# Editing a nanobody against an M15 family peptidase

Target, an M15 family peptidase from Pseudomonadota (possibly a single domain): MTWRQIVDRSEGHIARLAPGFKERVAKWYQELTAKRIPVLIYCSVRTPKEQDELYAQGRSKKGMKVTNAKGTPVAQSFHCYGRAVDAVPCANTAVGGYTPSWDDEKTYQLMRNCAEKYDLRWLSFETPHFEDATFKDWRALAGVATSAPQAEKPTTAARKVGIRKP

Starting nanobody: EVQLVESGGGLVQPGGSLRLSCAASGRPISRFNMGWFRQAPGKGRELVASIMRSGFDRYYPDSVEGRFTISRDNAKRMVYLQMNSLRAEDTAVYYCAAQFLNVDGDFENYWGQGTQVTVSS

Computed backbone of the complex, before any changes:
């Protein structure tokens, strides 16, 4: 991919994001571009149906499990609320252009350091994932989206029904 | 871009145990979901164990639950399958598999060449 193609694809994903979060991700992405760090945002919004299809893998569908987050009846992924992106730094190739550099831990750390000032949170166990730090978890997002009251807290982490997407 | 090599297969009596190893090269495996599949003669390839890249979740079908245990050592780039209480029905070629979700949302699957496990008296 050319750097222009990387930017065009990444901006397409940013445009789909929820208001407020969209503007913060855009500023973060502009800072990375200004620092000459090629970054591909390759995933942003997933529908609850798409999330359930990922959940089904290694359960009702053949293959290996890829997520513990359901899409229905209440979405358990920040991606379903337009408040997460998956991003990968890119490296120049010997034949020209850019390709994802999945193992570039140094550049991932630069991306994370830049992300803090824009209220983006990352997960140590899900390297490409950046999400809206102004929400504690998907339950906070679900409460805003549905306006449904949570009359009681679930019993702590023991209920661990996919609080965060792995 | 990742290569997988299985080892530890062989002949074992019913009720016996066997430990399979999978050595990965080319890339670190920390971002891969890892698994073991098996294929008996005349049958399709079936999953027998998987472990997510996070290291938090393991999955086993009912046919091997409680008898097989998958583990991974990312530092050594190794994946293991401990098989206990083996039965004749476990006779198959066992394949190590690695799965990676690419930037287009497609799964990239990498397979080893397999190791034969034969459970026979």
């Amino acid at each position: 991919m050319t750097w222009r193609q990387i930017v065009d694809r990444s901006e397409g994903h940013i445009a789909r994001l929820a208001p407020g979060f969209k503007e913060r991700v855009a500023k973060w992405y502009q800072e990375l571009t200004a620092k000459r760090i090629p970054v591909l945002i390759y995933c942003s919004v997933r529908t609850p149906k798409e999330q359930d299809e990922l959940y089904a893998q290694g359960r009702s569908k053949k293959g290996m499990k890829v997520t513990n987050a359901k899409g229905t009846p209440v979405a358990q992924s920040f991606h379903c609320y337009g408040r997460a992106v998956d991003a990968v730094p890119c490296a120049n190739t010997a034949v020209g252009g850019y390709t994802p550099s999945w193992d570039d831990e140094k550049t991932y750390q630069l991306m994370r350091n830049c992300a803090e000032k824009y209220d983006l949170r990352w997960l140590s166990f899900e390297t490409p994932h950046f999400e809206d730090a102004t929400f504690k978890d998907w339950r906070a997002l679900a409460g805003v989206a549905t306006s449904a009251p949570q009359a009681e807290k679930p019993t702590t982490a023991a209920r661990k029904v996919g609080i965060r997407k792995p | 871009e990742v290569q997988l090599v299985e080892s530890g297969g062989g002949l074992v009596q019913p009720g016996g145990s066997l430990r399979l190893s999978c050595a990965a090269s080319g890339r670190p495996i920390s971002r891969f979901n890892m698994g073991w599949f098996r294929q008996a003669p005349g049958k399709g390839r079936e999953l027998v164990a998987s472990i997510m890249r996070s290291g938090f979740d393991r999955y086993y079908p009912d046919s091997v639950e409680g008898r097989f245990t998958i583990s991974r050592d990312n530092a050594k780039r190794m994946v293991y399958l401990q098989m206990n209480s083996l039965r004749a029905e476990d006779t198959a070629v066992y394949y190590c598999a690695a799965q990676f979700l690419n930037v287009d949302g497609d799964f990239e699957n990498y397979w080893g060449q397999g190791t034969q496990v034969t459970v026979s008296s």

The site on the target includes a loop bearing Met64, Lys65 and Val66, a patch around Trp102 with nearby Arg9, Leu40 and Tyr42, and a loop from Phe125 to Pro128. All structures and binding effects described here are computed predictions, not measurements.

Numbering is sequential along each chain, rather than by an antibody scheme. Every edit is in the nanobody, and each mutant is compared with the template, the best design so far.

## 1. R31H

Arg31 in CDR1 forms salt bridges with target Asp103 and Glu105, packs against Trp102 and Thr127, and hydrogen-bonds to the Trp102 backbone. Histidine is predicted to improve binding and enters the template. It keeps the hydrogen bond and packing and adds target Pro128. Its compact ring may fit well enough to outweigh losing both bridges, along with one from binder Arg27.

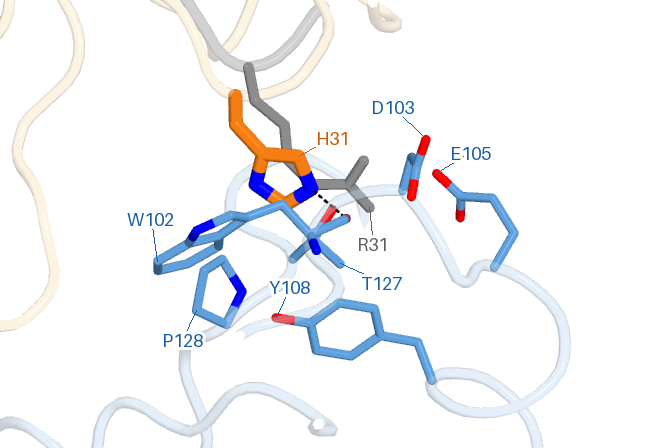
R31H near target Trp102, Thr127 and Pro128, with the old side chain gray, the new one orange and target residues blue. Here and below, any dashes link polar atoms that lie close in one sampled model; the description keeps to bonds found in a majority of the models.

## 2. S50F+Y59L

In CDR2, Ser50 rests against target Met64, and Tyr59 against target Lys65. The calculation strongly disfavors this mutant. No reliable pose emerges, so its contacts cannot be interpreted, although phenylalanine may be too bulky for the serine's place.

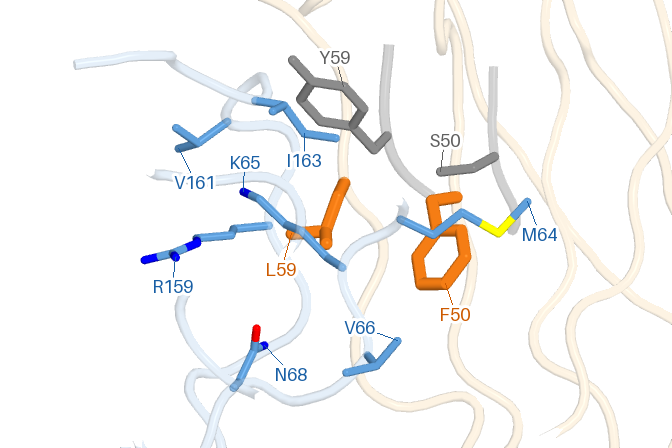
S50F+Y59L with target Met64, Lys65 and Val66.

## 3. N33Y+Y59D

Asn33 in CDR1 hydrogen-bonds to the backbone of target Lys65, the residue on which Tyr59 packs. The pair is predicted to improve binding, and both edits are carried forward. Tyr33 packs against target Val66 and bonds to its backbone, while Asp59 adds a salt bridge with Lys65. Either the added packing or the charge pairing could be responsible.

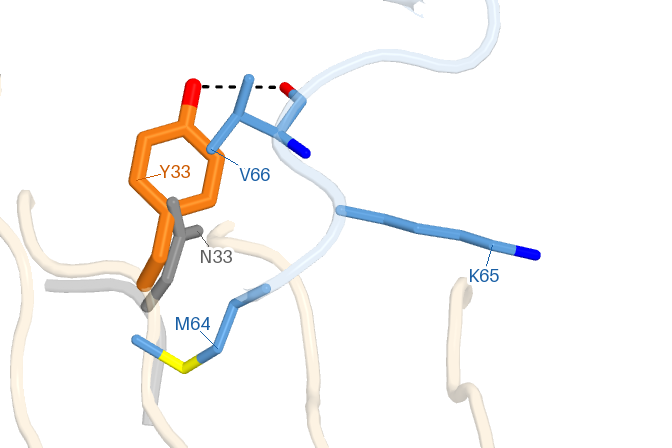
N33Y beside target Met64, Lys65 and Val66.

## 4. Y33N+S54G

Tyr33 engages target Val66, and Ser54 in CDR2 lies against target Phe125. Predicted binding is essentially unchanged, and the template stands. Both replacements only graze the target. This hints that Asp59 matters more than Tyr33 to the preceding gain, though the accompanying glycine clouds the comparison.

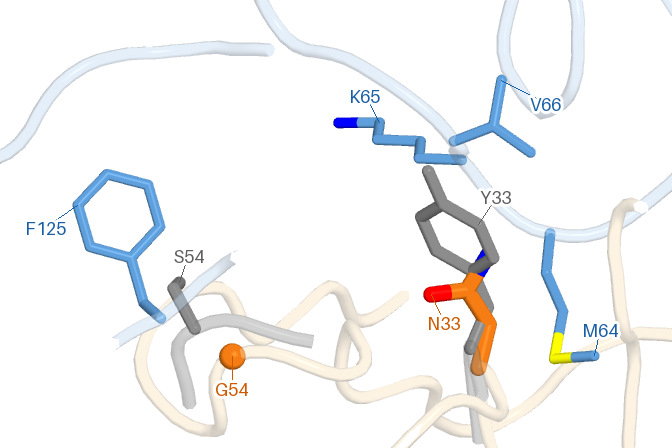
Y33N+S54G with target Lys65, Val66 and Phe125.

## 5. D59P

Asp59 packs against target Lys65 and pairs with its charge. Proline is predicted to impair binding. It retains the packing but offers the lysine's ammonium group no partner, a likely cause of the loss.

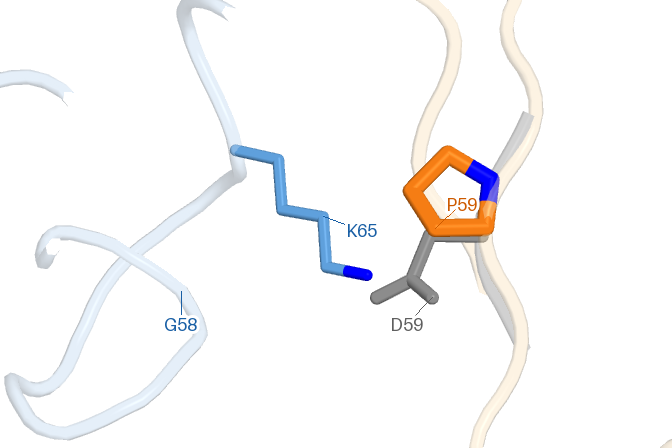
D59P near target Gly58 and Lys65.

## 6. D59Y+L101E

These edits replace Asp59, the partner of target Lys65, and CDR3 Leu101, which has no consistent contact. The mutant is disfavored by the calculation. Tyr59 packs without a salt bridge, Glu101 only brushes target Trp102 and Lys165, and the pose shifts. The missing bridge probably contributes, but the two effects cannot be separated.

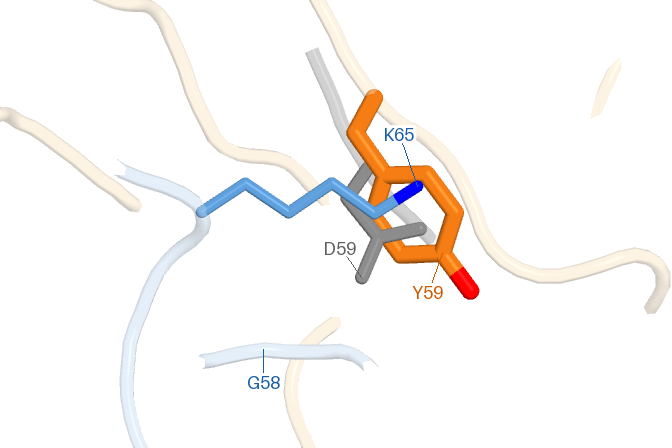
D59Y near target Gly58 and Lys65.

## 7. D59W

Tryptophan takes the place of Asp59 and its ionic contact with target Lys65. This edit is predicted to impair binding severely. The indole still lies against the lysine, and binder Gln99 and Phe107 gain contacts, but bulk appears a poor substitute for a small polar partner.

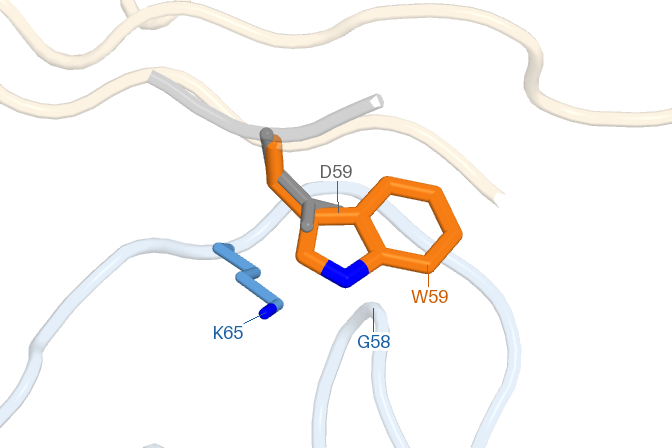
D59W beside target Gly58 and Lys65.

## 8. G35N+V103I

Gly35 in CDR1 scarcely reaches target Met64. Val103 in CDR3 packs among target Leu40, Tyr42 and Trp102, with its backbone bonded to target Arg9. The calculation heavily disfavors the combination. Ile103 keeps these contacts and adds target Pro100, while Asn35 meets Met64 and the Lys65 backbone. However, the pose shifts, and binder Tyr33 and Ser50 lose contacts with that loop. Crowding by Asn35 is plausible but unproven.

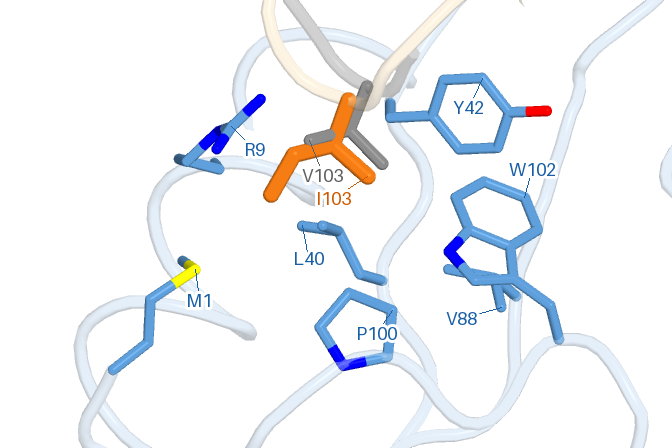
V103I among target Arg9, Leu40, Tyr42, Pro100 and Trp102.

## 9. S50D+R53Y

Ser50 touches target Met64, while Arg53 in CDR2 forms a salt bridge with target Glu126. Together the edits are predicted to impair binding, despite new contacts. Asp50 bonds to the target's Lys65 backbone, and Tyr53 packs on Phe125 and Glu126. The lost bridge, or the cost of placing a carboxylate against methionine, may outweigh these additions.

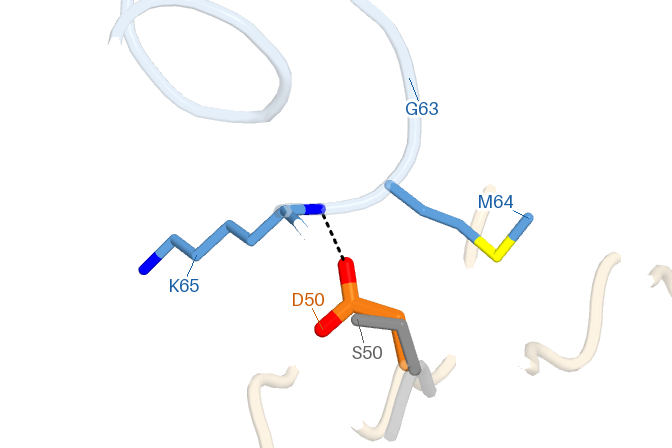
S50D beside target Gly63, Met64 and Lys65.

## 10. D59G

Glycine removes the side chain through which Asp59 pairs with target Lys65. The calculation disfavors it. Gly59 hardly touches the lysine, and although binder Arg27 regains its bridge to target Asp103, this apparently does not compensate.

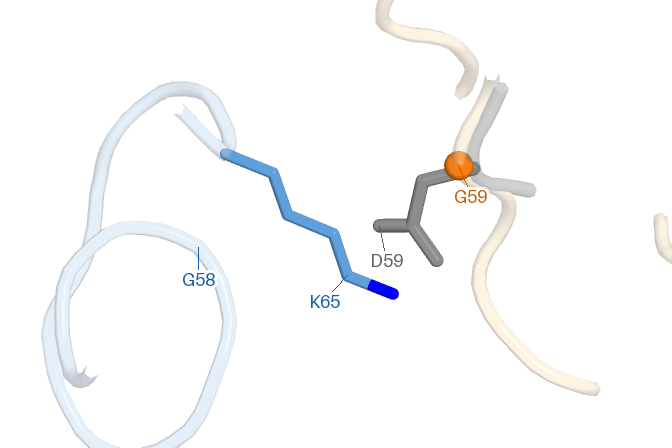
D59G with target Gly58 and Lys65.

## 11. A98K+F100I

In CDR3, Ala98 lies at the fringe of target Met64, and Phe100 packs against target Trp102. This mutant is predicted to impair binding. Lys98 finds no steady partner, while Ile100 still meets Trp102, a contact that binder Arg27 loses. An aliphatic chain may match the indole less well than a ring does, though the lysine could also be costly.

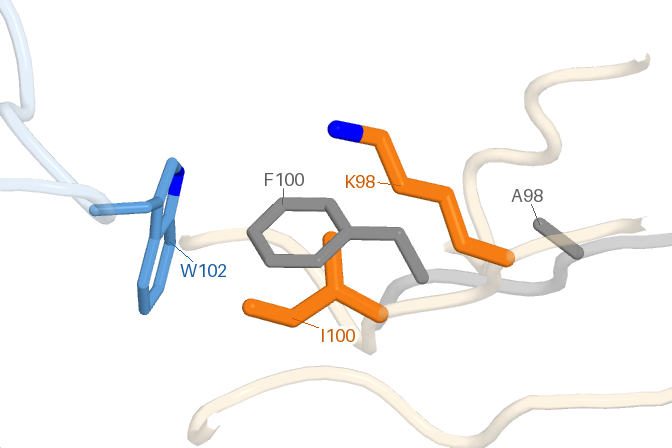
A98K+F100I with target Trp102.

## 12. F100L+N102D

Phe100 again changes from its position against target Trp102, together with CDR3 Asn102, which skims target Tyr42. The pair is disfavored by the calculation. Leu100 has no lasting contact, and Asp102 stays peripheral. Lost aromatic packing is a likely explanation, but the added charge is not tested separately.

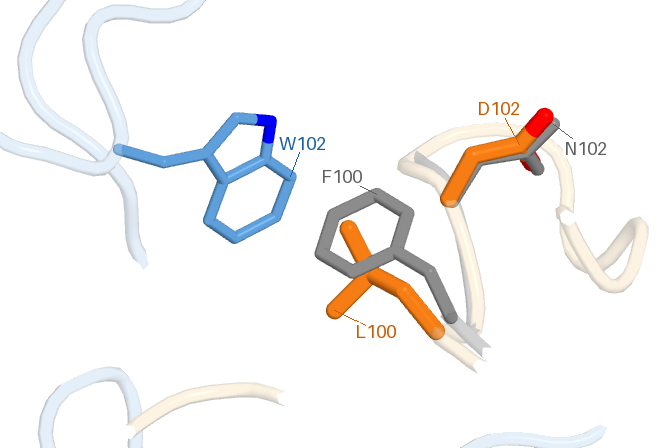
F100L+N102D with target Trp102.

## 13. F100R+F107I

Two CDR3 rings are replaced: Phe100, on target Trp102, and Phe107, on target Leu54 and Val66. The edits are predicted to impair binding greatly. Arg100 still packs on Trp102, but Ile107 leaves both hydrophobic partners and only grazes target Gln57. Weakening two packing sites at once may explain the size of the loss.

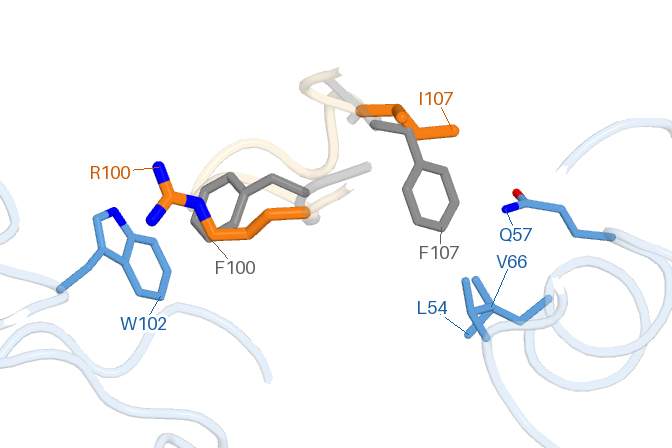
F100R+F107I with target Leu54, Gln57, Val66 and Trp102.

## 14. S54G+D59N

Ser54 contacts target Phe125, and Asp59 bridges to target Lys65. The calculation finds little difference, so the template is retained. Gly54 nearly loses touch with Phe125, while Asn59 packs against Lys65 and hydrogen-bonds to it. A compact polar group thus seems sufficient at position 59, even without a charge.

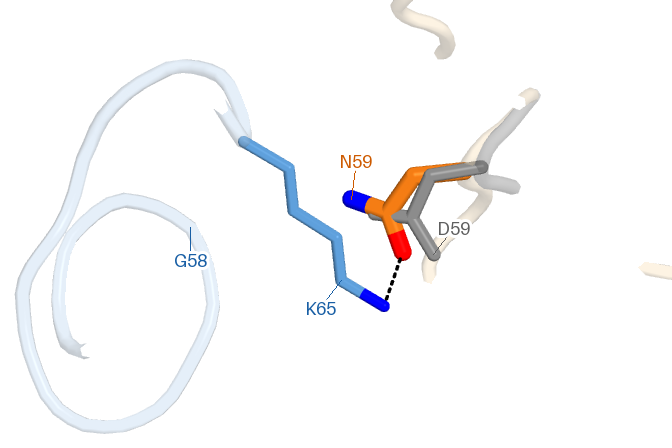
D59N near target Gly58 and Lys65.

## 15. P28K

Pro28 in CDR1 packs against target Asp103. Lysine is favored by the calculation and joins the template. It keeps the packing and adds a backbone hydrogen bond to Asp103, while neighboring Arg27 recovers its salt bridge to that residue. Proline lacks an amide hydrogen, so the gain may come from the backbone; the lysine itself makes no salt bridge.

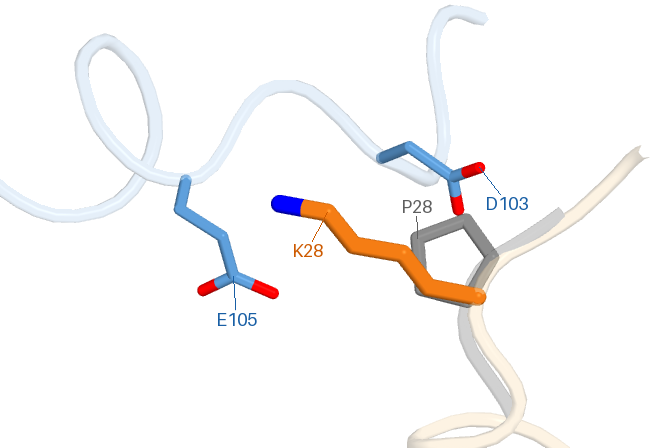
P28K beside target Asp103 and Glu105.

## 16. D57Y

Asp57 in CDR2 hydrogen-bonds to target Asn68. Tyrosine leaves predicted binding about level and is not adopted. It packs against Asn68 instead, and binder Lys28 and Phe56 gain contacts, which may offset the lost bond.

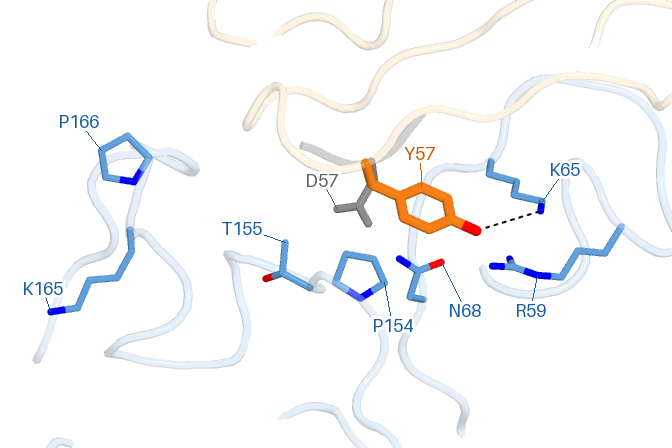
D57Y with target Arg59, Lys65, Asn68 and Lys165.

## 17. S30A

Ser30 in CDR1 makes only glancing contact with target Glu105. The calculation is indifferent to alanine, and the template keeps serine. Ala30 has no persistent contact, suggesting that the hydroxyl contributes little.

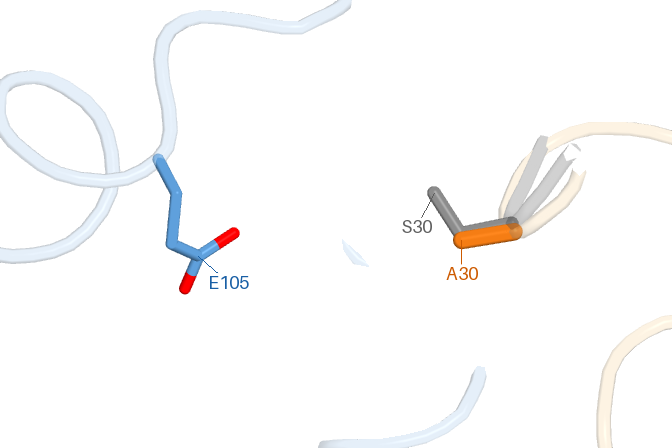
S30A near target Glu105.

## 18. V103L

Val103 sits among target Leu40, Tyr42 and Trp102 and bonds through its backbone to target Arg9. Leucine has no appreciable predicted effect, so valine stays. Leu103 preserves those contacts and reaches target Pro100, but binder Asp104 loses its salt bridge to Arg9. The gain and loss may cancel.

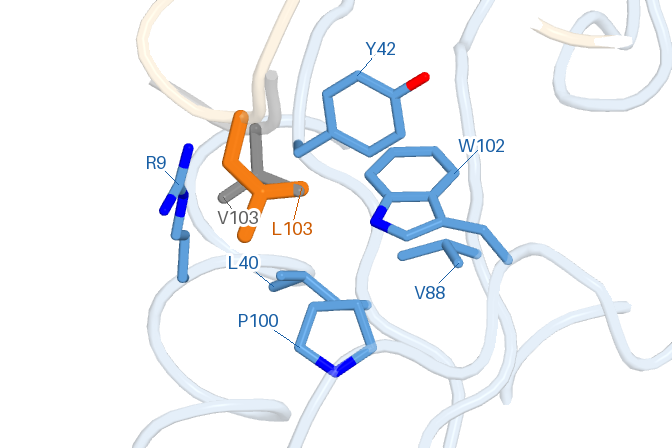
V103L among target Arg9, Leu40, Tyr42, Pro100 and Trp102.

## The resulting design

The best design carries P28K+R31H+N33Y+Y59D. It is predicted to bind far better than the starting nanobody, with a confidently modelled interface.

Final sequence: EVQLVESGGGLVQPGGSLRLSCAASGRKISHFYMGWFRQAPGKGRELVASIMRSGFDRDYPDSVEGRFTISRDNAKRMVYLQMNSLRAEDTAVYYCAAQFLNVDGDFENYWGQGTQVTVSS

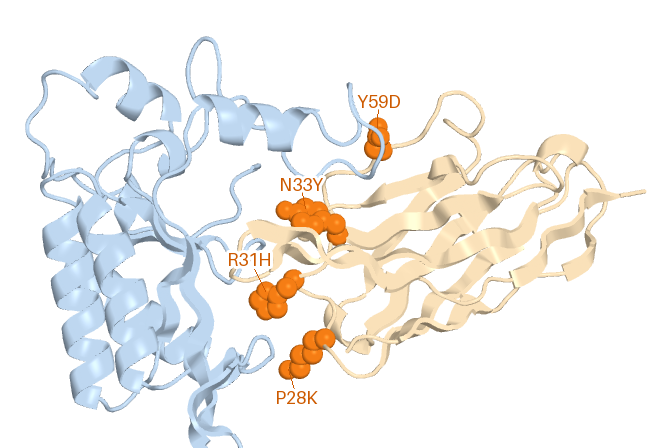
The whole final complex, with the target pale blue, the binder pale orange and side chains that differ from the start as orange spheres.

## What this target wants from a binder

At target Lys65, the predictions favor a compact polar residue at binder position 59, either aspartate or, apparently, asparagine. Around target Trp102 and Asp103, they favor histidine at 31 and lysine at 28, the latter probably for its backbone bond and its support of Arg27.

Hydrophobic packing comes from binder Phe100 against target Trp102, Phe107 against Leu54 and Val66, and valine or leucine at 103 beside Leu40 and Tyr42. Binder Arg53 and Asp104 pair with target Glu126 and Arg9. Positions 30 and 57 tolerate the edits tried, as do 33 and 54 in combination with others.

The predictions advise against proline, glycine or bulky aromatics at 59. More tentatively, since these edits come only in pairs, they advise against replacing either CDR3 phenylalanine, removing Arg53, or enlarging Gly35 and Ser50 beside target Met64. Additional contacts alone do not reliably improve predicted binding.